The starting design is a 119-residue nanobody, modelled against a helix-turn-helix domain-containing protein from Schaedlerella. Every structure and binding verdict here is a computed prediction, not a measurement.

Target sequence: MQALIRKAEMDYCRSVRTLSRTNSRNTLVKRCKNMVYQQLHSRITSKDLAEQLEVSQSYLSRLFVREEGMKLTNYIAHVKIEAAKKKLLYTRDSYEEIAYALGFSTQSHFGQVFKKYAGMTPGQYQKLYRN

Starting nanobody: QVQLQESGGGLVQAGGSLRLSCAASGSGRPMDVMGWYRQAPGKLRELVAAINIGGKTAYADSVKGRFTISRDNAKNTVYLQMNSLKAEDTAVYYCNAQRFVGGVLQAYWGQGTQVTVSS

Folding the sequences together gives this model.
Amino acid sequence: MQALIRKAEMDYCRSVRTLSRTNSRNTLVKRCKNMVYQQLHSRITSKDLAEQLEVSQSYLSRLFVREEGMKLTNYIAHVKIEAAKKKLLYTRDSYEEIAYALGFSTQSHFGQVFKKYAGMTPGQYQKLYRN
Amino acid sequence: QVQLQESGGGLVQAGGSLRLSCAASGSGRPMDVMGWYRQAPGKLRELVAAINIGGKTAYADSVKGRFTISRDNAKNTVYLQMNSLKAEDTAVYYCNAQRFVGGVLQAYWGQGTQVTVSS
Repeated sequence: MQALIRKAEMDYCRSVRTLSRTNSRNTLVKRCKNMVYQQLHSRITSKDLAEQLEVSQSYLSRLFVREEGMKLTNYIAHVKIEAAKKKLLYTRDSYEEIAYALGFSTQSHFGQVFKKYAGMTPGQYQKLYRN
Repeated sequence: QVQLQESGGGLVQAGGSLRLSCAASGSGRPMDVMGWYRQAPGKLRELVAAINIGGKTAYADSVKGRFTISRDNAKNTVYLQMNSLKAEDTAVYYCNAQRFVGGVLQAYWGQGTQVTVSS
């Protein structure tokens, strides 16, 4: 009698399960990602993160790939480059100042990593996004 | 509200061509930057090409010489002409559009369109 009501209820349940499946449910990985954001200013490594989380580096690395579909080292670089994009748009910092603020040892290395993850040089990015 | 509508994806043989389109509606004026990103399974979403309101462009090294980005500001639409397609170009292609609102860059994404290059 109420087949349409039951179908709508089942469709809602599927939607909730789908949303849950797209979110990380592993608290260790969630904590790891938060720590990366909190420590952007430093030269942070997967070893440092594993030590702070009190797990082995190999365990953290495997777990991160399983849950996020990418290597933790690539994730760290990606987060740093997204922060660099904001600094390029909203501050007057030089490329050297940005590199240092994000834990890179040289402007040259910063430029290489920026191009790898942003697909263009810092200068190209500024020209494209600054009006 | 800004909404992006993509079209032009599909299945094509290696060496072939496709043209992607993406129209931005609800803005009232041209977007400051428009472009295309792509994501293959197990990989990060990566820039393919971007173009600003003044016509300056940037391309990923992997597509330079094969892909051409263009835009029509009056239609608030970005195009990607993809020539000499290779199997490694297979991915979901996402339209991206960005504008400054109150001095802050706001980003909008399309739902993505599948491009599959068969050998």

Residues are numbered sequentially along each chain, not by an antibody scheme. The nanobody sits mainly against the target's C-terminal stretch. Its V33 in CDR1 and Q98, F100 and L105 in CDR3 gather around target Y129, with Q98 hydrogen bonding to that tyrosine. The backbone of binder L105 also hydrogen bonds to target Y90.

In CDR2, N52 hydrogen bonds to the target backbone at K127 and L128, and A58 rests on target M120. The framework joins in: L44 lies against target M70 and Y117, L47 covers target G119, and D61 forms a salt bridge with target K115.

Each variant is built from the best design so far, called the reference, and compared with it.

## A50Y and K56S

Q: Does the A50Y, K56S variant retain less predicted affinity than the reference?

A: Yes, far less. Originally, these CDR2 residues only graze the target, A50 at L128 and K56 at K127 and L128. The variant has no reliable pose. A tyrosine may be too bulky for the alanine's space, but its effect cannot be separated from losing the lysine.

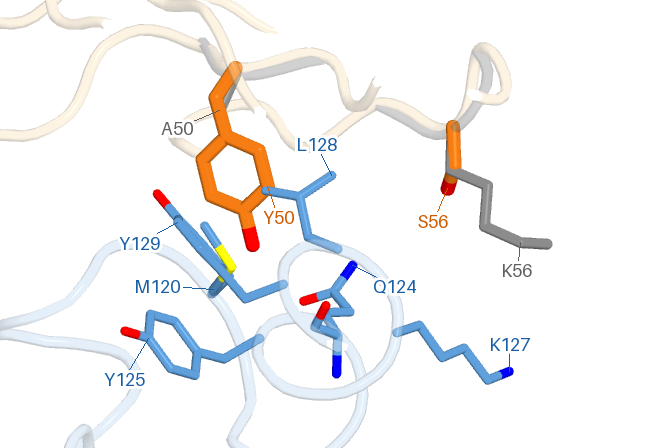
A50Y and K56S laid onto the earlier pose, with old side chains gray, new ones orange, and target residues, including K127 and L128, blue. Only one of the repeated predictions is pictured each time, with dashes for its possible hydrogen bonds; the discussion ignores those that don't recur across predictions.

## D32F and G103F

Q: Is the D32F, G103F variant predicted to be worse at binding than the reference?

A: Yes, it is worse. In CDR1, D32 has no lasting contact, whereas F32 lies against target Y129 and N131. CDR3 position 103 skims target Y90 before and after. The pose shifts, and the added contacts do not explain the decline.

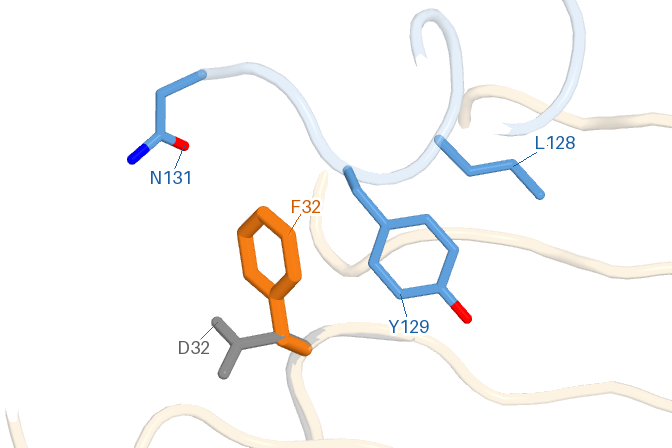
D32F near target L128, Y129 and N131, with the old binder laid onto the new pose.

## V33Y and F100W

Q: How should the V33Y, F100W variant rank in predicted binding?

A: Far below the reference. Binder V33 and F100 both press on target Y129, and enlarging them together leaves no trustworthy pose. Crowding is plausible, though this pair alone cannot show which swap is responsible.

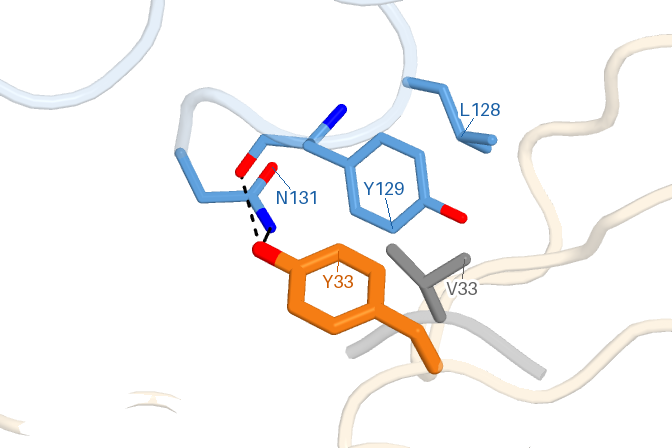
V33Y beside target L128, Y129 and N131.

## Q98N

Q: Is Q98N harmful or helpful to the modelled complex?

A: Helpful, and this variant becomes the reference. Asparagine keeps glutamine's amide on a shorter stem, so this CDR3 residue gives up its hydrogen bond to target Y129 and now only brushes it. The pose shifts, and binder L47 gains contact with target M120. Perhaps the shorter side chain lets the whole nanobody settle more comfortably.

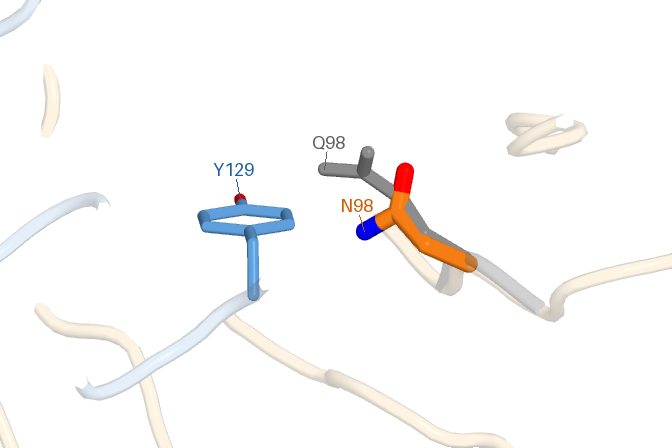
Q98N beside target Y129, with the old binder laid onto the new pose.

## F100W

Q: In which direction does F100W push predicted binding?

A: Upward, and the swap is kept. Binder F100 leans on target Y129, while W100 reaches target L89, Y90 and N131 and hydrogen bonds to the Y129 backbone. The pose shifts again, bringing binder V33 against target L128.

Tryptophan offers a broader ring and an NH donor that phenylalanine lacks, and both probably suit this site. The result also points to V33Y as the likelier problem in the earlier pair, although that variant still had Q98.

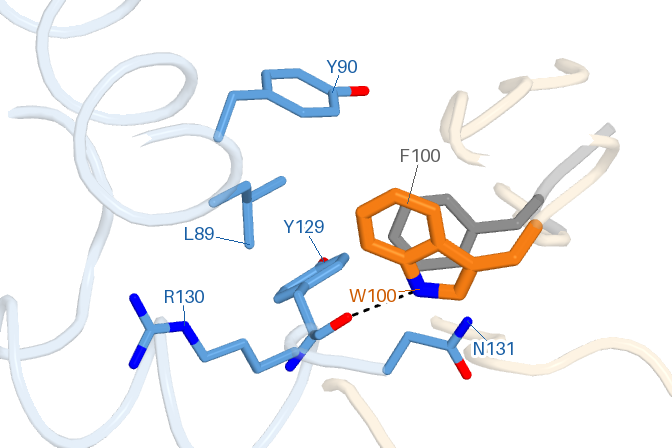
F100W among target L89, Y90, Y129, R130 and N131.

## A58P

Q: Does the A58P variant retain less predicted affinity than the reference?

A: No, it retains about the same, so A58 stays. Proline keeps this CDR2 position on target M120 and adds L128. Binder A50 also meets target L128, and binder N98 and W100 settle against target Y129, but W100 loses target N131. The rearranged contacts bring no clear benefit.

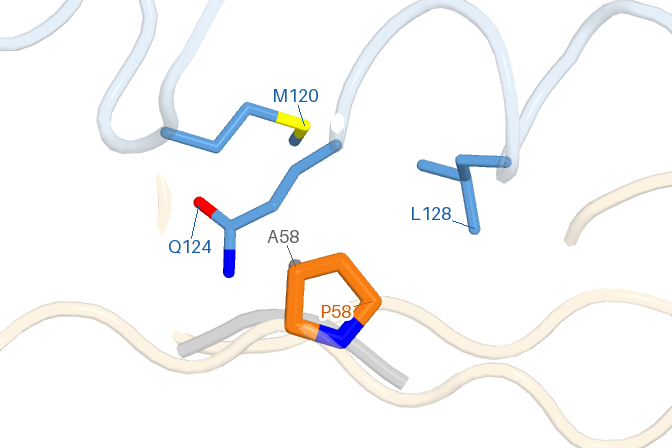
A58P near target M120, Q124 and L128.

## N96I and N98H

Q: Is the N96I, N98H variant expected to bind worse than the reference?

A: Yes, it is worse. In CDR3, position 96 loses its faint touch on target Y129, while H98 sits against that ring more fully than N98 does. Histidine may be too large here, as glutamine may be, but the isoleucine could equally be responsible.

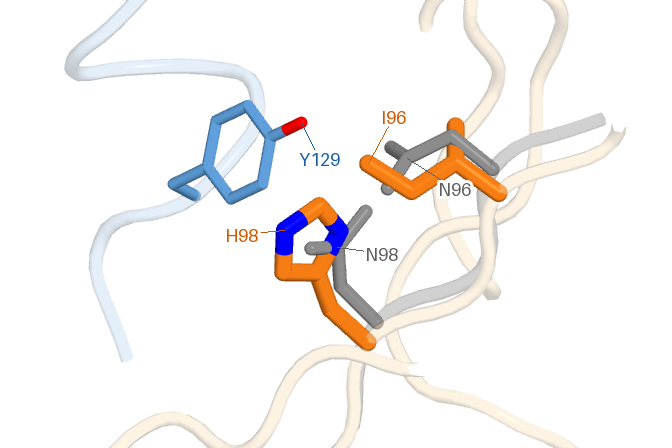
N96I and N98H beside target Y129.

## R99Q and Q106Y

Q: Where should the R99Q, Q106Y variant rank in predicted binding?

A: Above the reference, and both swaps are carried forward. Neither CDR3 position has a persistent target contact before or after, but binder N98 now nestles against target Y129. The benefit may be indirect, through loop shape or the removal of a positive charge. Neither swap can take the credit alone.

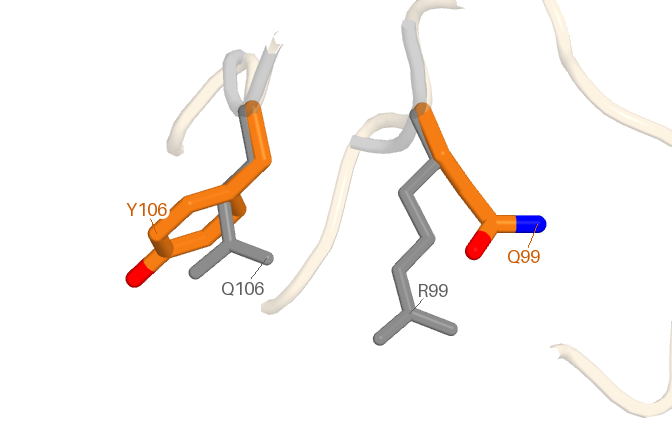
R99Q and Q106Y, with no target residue close enough to draw.

## K56R

Q: Is K56R harmful or helpful to the modelled complex?

A: Neither; it is roughly neutral, and K56 stays. In the reference, this CDR2 lysine lies along target K127. Arginine also reaches target L128, but puts its positive charge close to that of K127. Extra packing and repulsion may cancel.

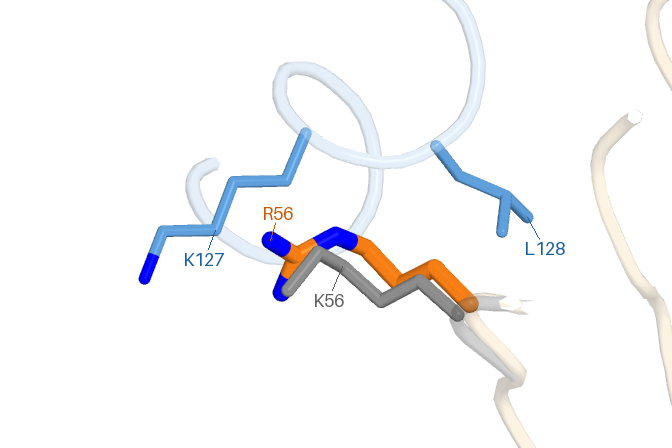
K56R beside target K127 and L128.

## K56R and A107S

Q: In which direction do K56R and A107S together push predicted binding?

A: Nowhere much, so the reference stands. Binder R56 again adds contact with target L128 while approaching the like charge of target K127. CDR3 position 107 makes no regular contact as alanine or serine, which fits its apparent lack of effect.

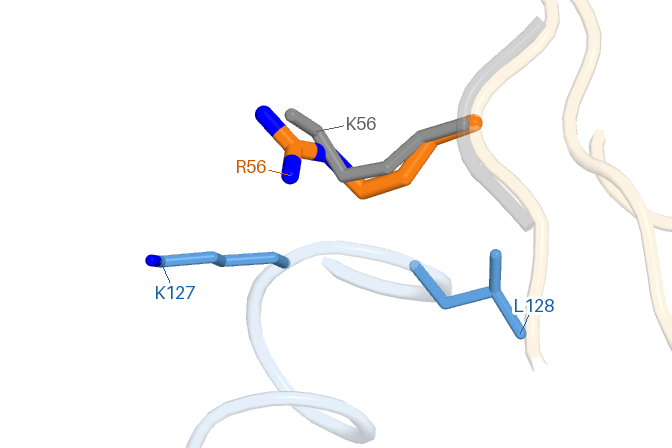
K56R in the paired variant, with target K127 and L128.

## Y59N and G103A

Q: Does the Y59N, G103A variant retain less predicted affinity than the reference?

A: Yes, it retains less. CDR2 position 59 still only grazes target G119, and CDR3 position 103 does the same at target Y90. The losses appear at target L128, which no longer has binder V33 against it or binder N52 hydrogen bonded to its backbone. Either swap might disturb how the loops sit.

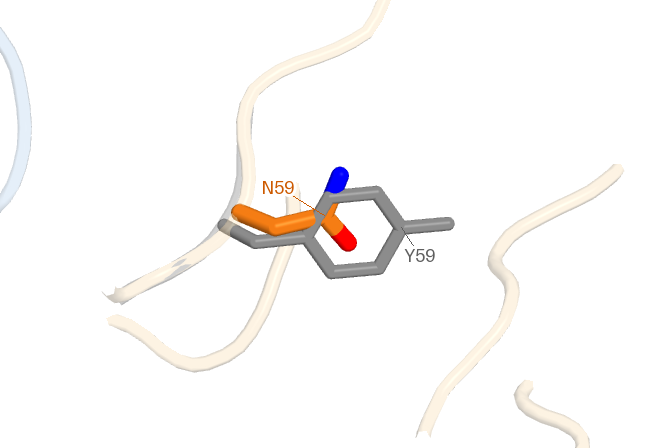
Y59N, with no target residue near enough to show.

## G103Q and V104F

Q: Is the G103Q, V104F variant predicted to be a worse binder than the reference?

A: Yes, it is worse. Both CDR3 positions merely brush target Y90 before and after, so the contacts offer no explanation. Glycine allows backbone turns that other residues resist, and the loop may need that freedom. Every variant replacing G103 so far fares worse, though each carries a second swap.

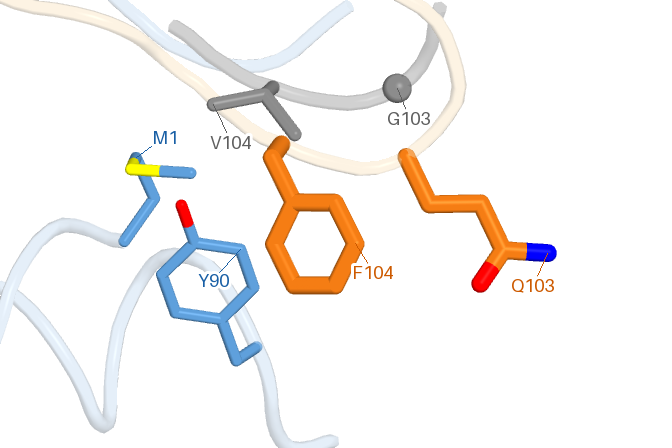
G103Q and V104F near target M1 and Y90.

## V33F and I51V

Q: How should the V33F, I51V variant rank in modelled binding?

A: Far below the reference. Binder V33 fits against target L128 and Y129, while I51 in CDR2 has no lasting contact. With both swapped, no dependable pose emerges. Alongside V33Y, this suggests that position 33 lacks room for an aromatic ring, though neither swap at that position is tested alone.

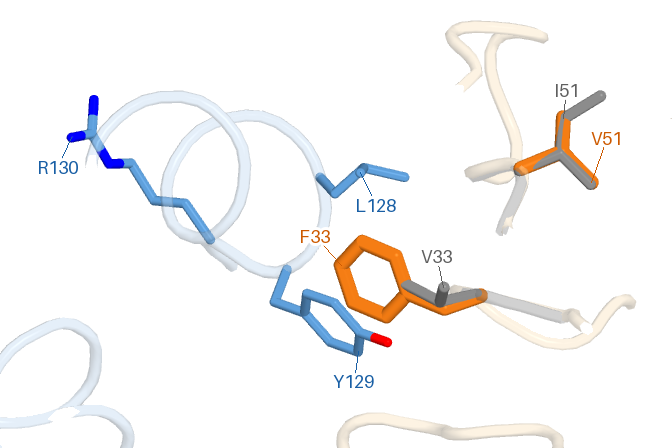
V33F and I51V laid onto the earlier pose, near target L128, Y129 and R130.

## Q99E and W100F

Q: Are Q99E and W100F harmful or helpful to the predicted complex?

A: Harmful, by a wide margin. Binder F100 touches target L89 and Y129, but lacks tryptophan's contacts with Y90 and N131 and its hydrogen bond to the Y129 backbone. Binder position 99 remains off the interface. Given the earlier gain from F100W alone, losing tryptophan is the likely cause, although the new negative charge may contribute.

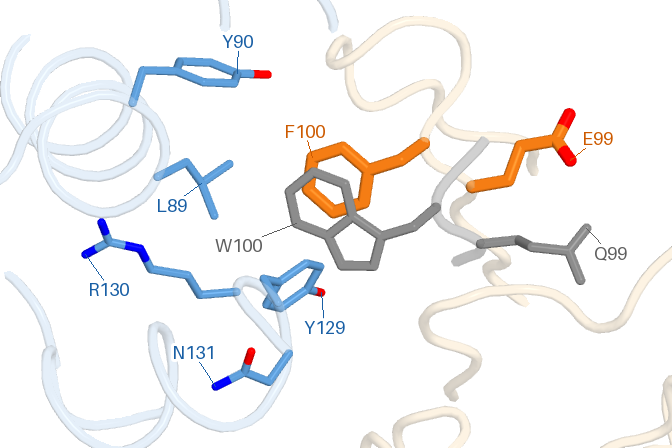
Q99E and W100F with target L89, Y90, Y129, R130 and N131.

## N52Y

Q: In which direction does N52Y push computed binding?

A: Sharply downward. In CDR2, N52 rests on target L128 and hydrogen bonds to its backbone. With tyrosine, the nanobody cannot be placed with confidence. The large ring probably cannot fit where the compact amide does, and its hydroxyl would sit much farther out.

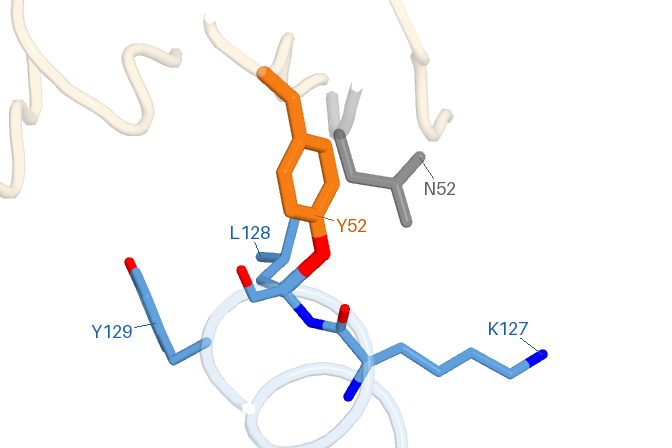
N52Y beside target K127, L128 and Y129.

## N52L

Q: Does the N52L variant retain less predicted affinity than the reference?

A: Yes, far less, and again there is no reliable pose. Leucine is close to asparagine in size, but its side chain cannot hydrogen bond to the backbone of target L128. Together, the two swaps at position 52 suggest that it needs both compactness and a well-placed polar group.

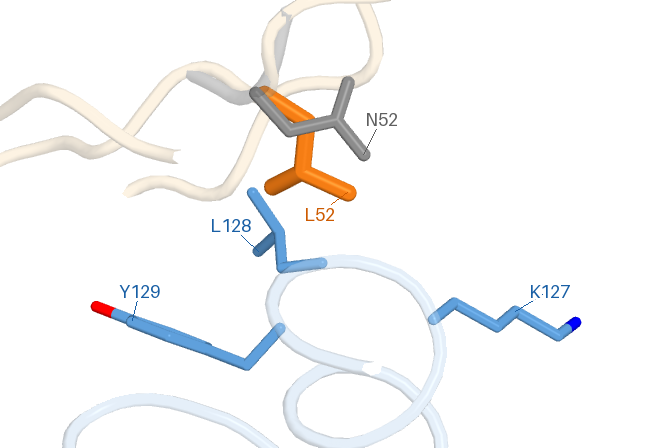
N52L laid onto the earlier pose, beside target K127, L128 and Y129.

## What this target wants

The best design carries Q98N, R99Q, F100W and Q106Y, all in CDR3. Its predicted binding is far better than the start's, and its interface is modelled with confidence.

Final nanobody: QVQLQESGGGLVQAGGSLRLSCAASGSGRPMDVMGWYRQAPGKLRELVAAINIGGKTAYADSVKGRFTISRDNAKNTVYLQMNSLKAEDTAVYYCNANQWVGGVLYAYWGQGTQVTVSS

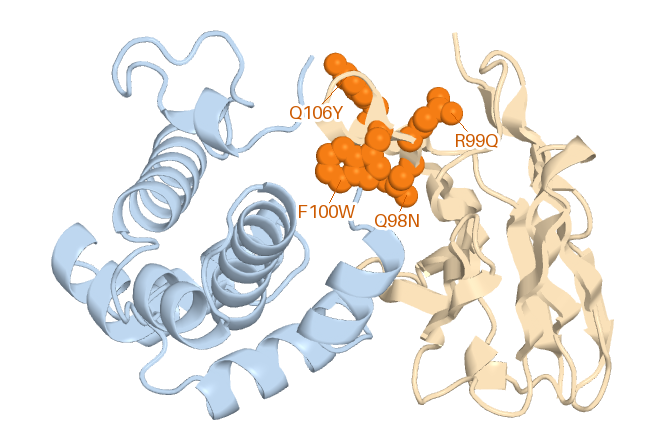
The whole final complex, with the target pale blue, the binder pale orange, and side chains that differ from the start as orange spheres.

The predictions favor a close fit around target L128 and Y129. On the binder, that means a compact hydrophobic valine at 33, asparagine at 52 to bond with the target backbone, and a short amide at 98. Bulk pays at position 100, where tryptophan spans target L89, Y90 and N131 and hydrogen bonds to the Y129 backbone. Binder Q99 and Y106 are favored as a pair, apparently indirectly.

Around this core, the binder's nonpolar L44, L47 and A58 cover target M70, Y117, G119 and M120. Its acidic D61 pairs with target K115, its K56 lies along target K127, and its L105 backbone bonds to target Y90. Of these, only 56 and 58 are varied, and arginine and proline respectively bring no gain.

The predictions argue against replacing binder N52 with leucine or tyrosine, or giving up W100. More tentatively, since the evidence comes from paired swaps, they disfavor aromatic rings at binder positions 33 and 50 and the loss of G103. Extra contact alone does not reliably improve predicted binding to this target.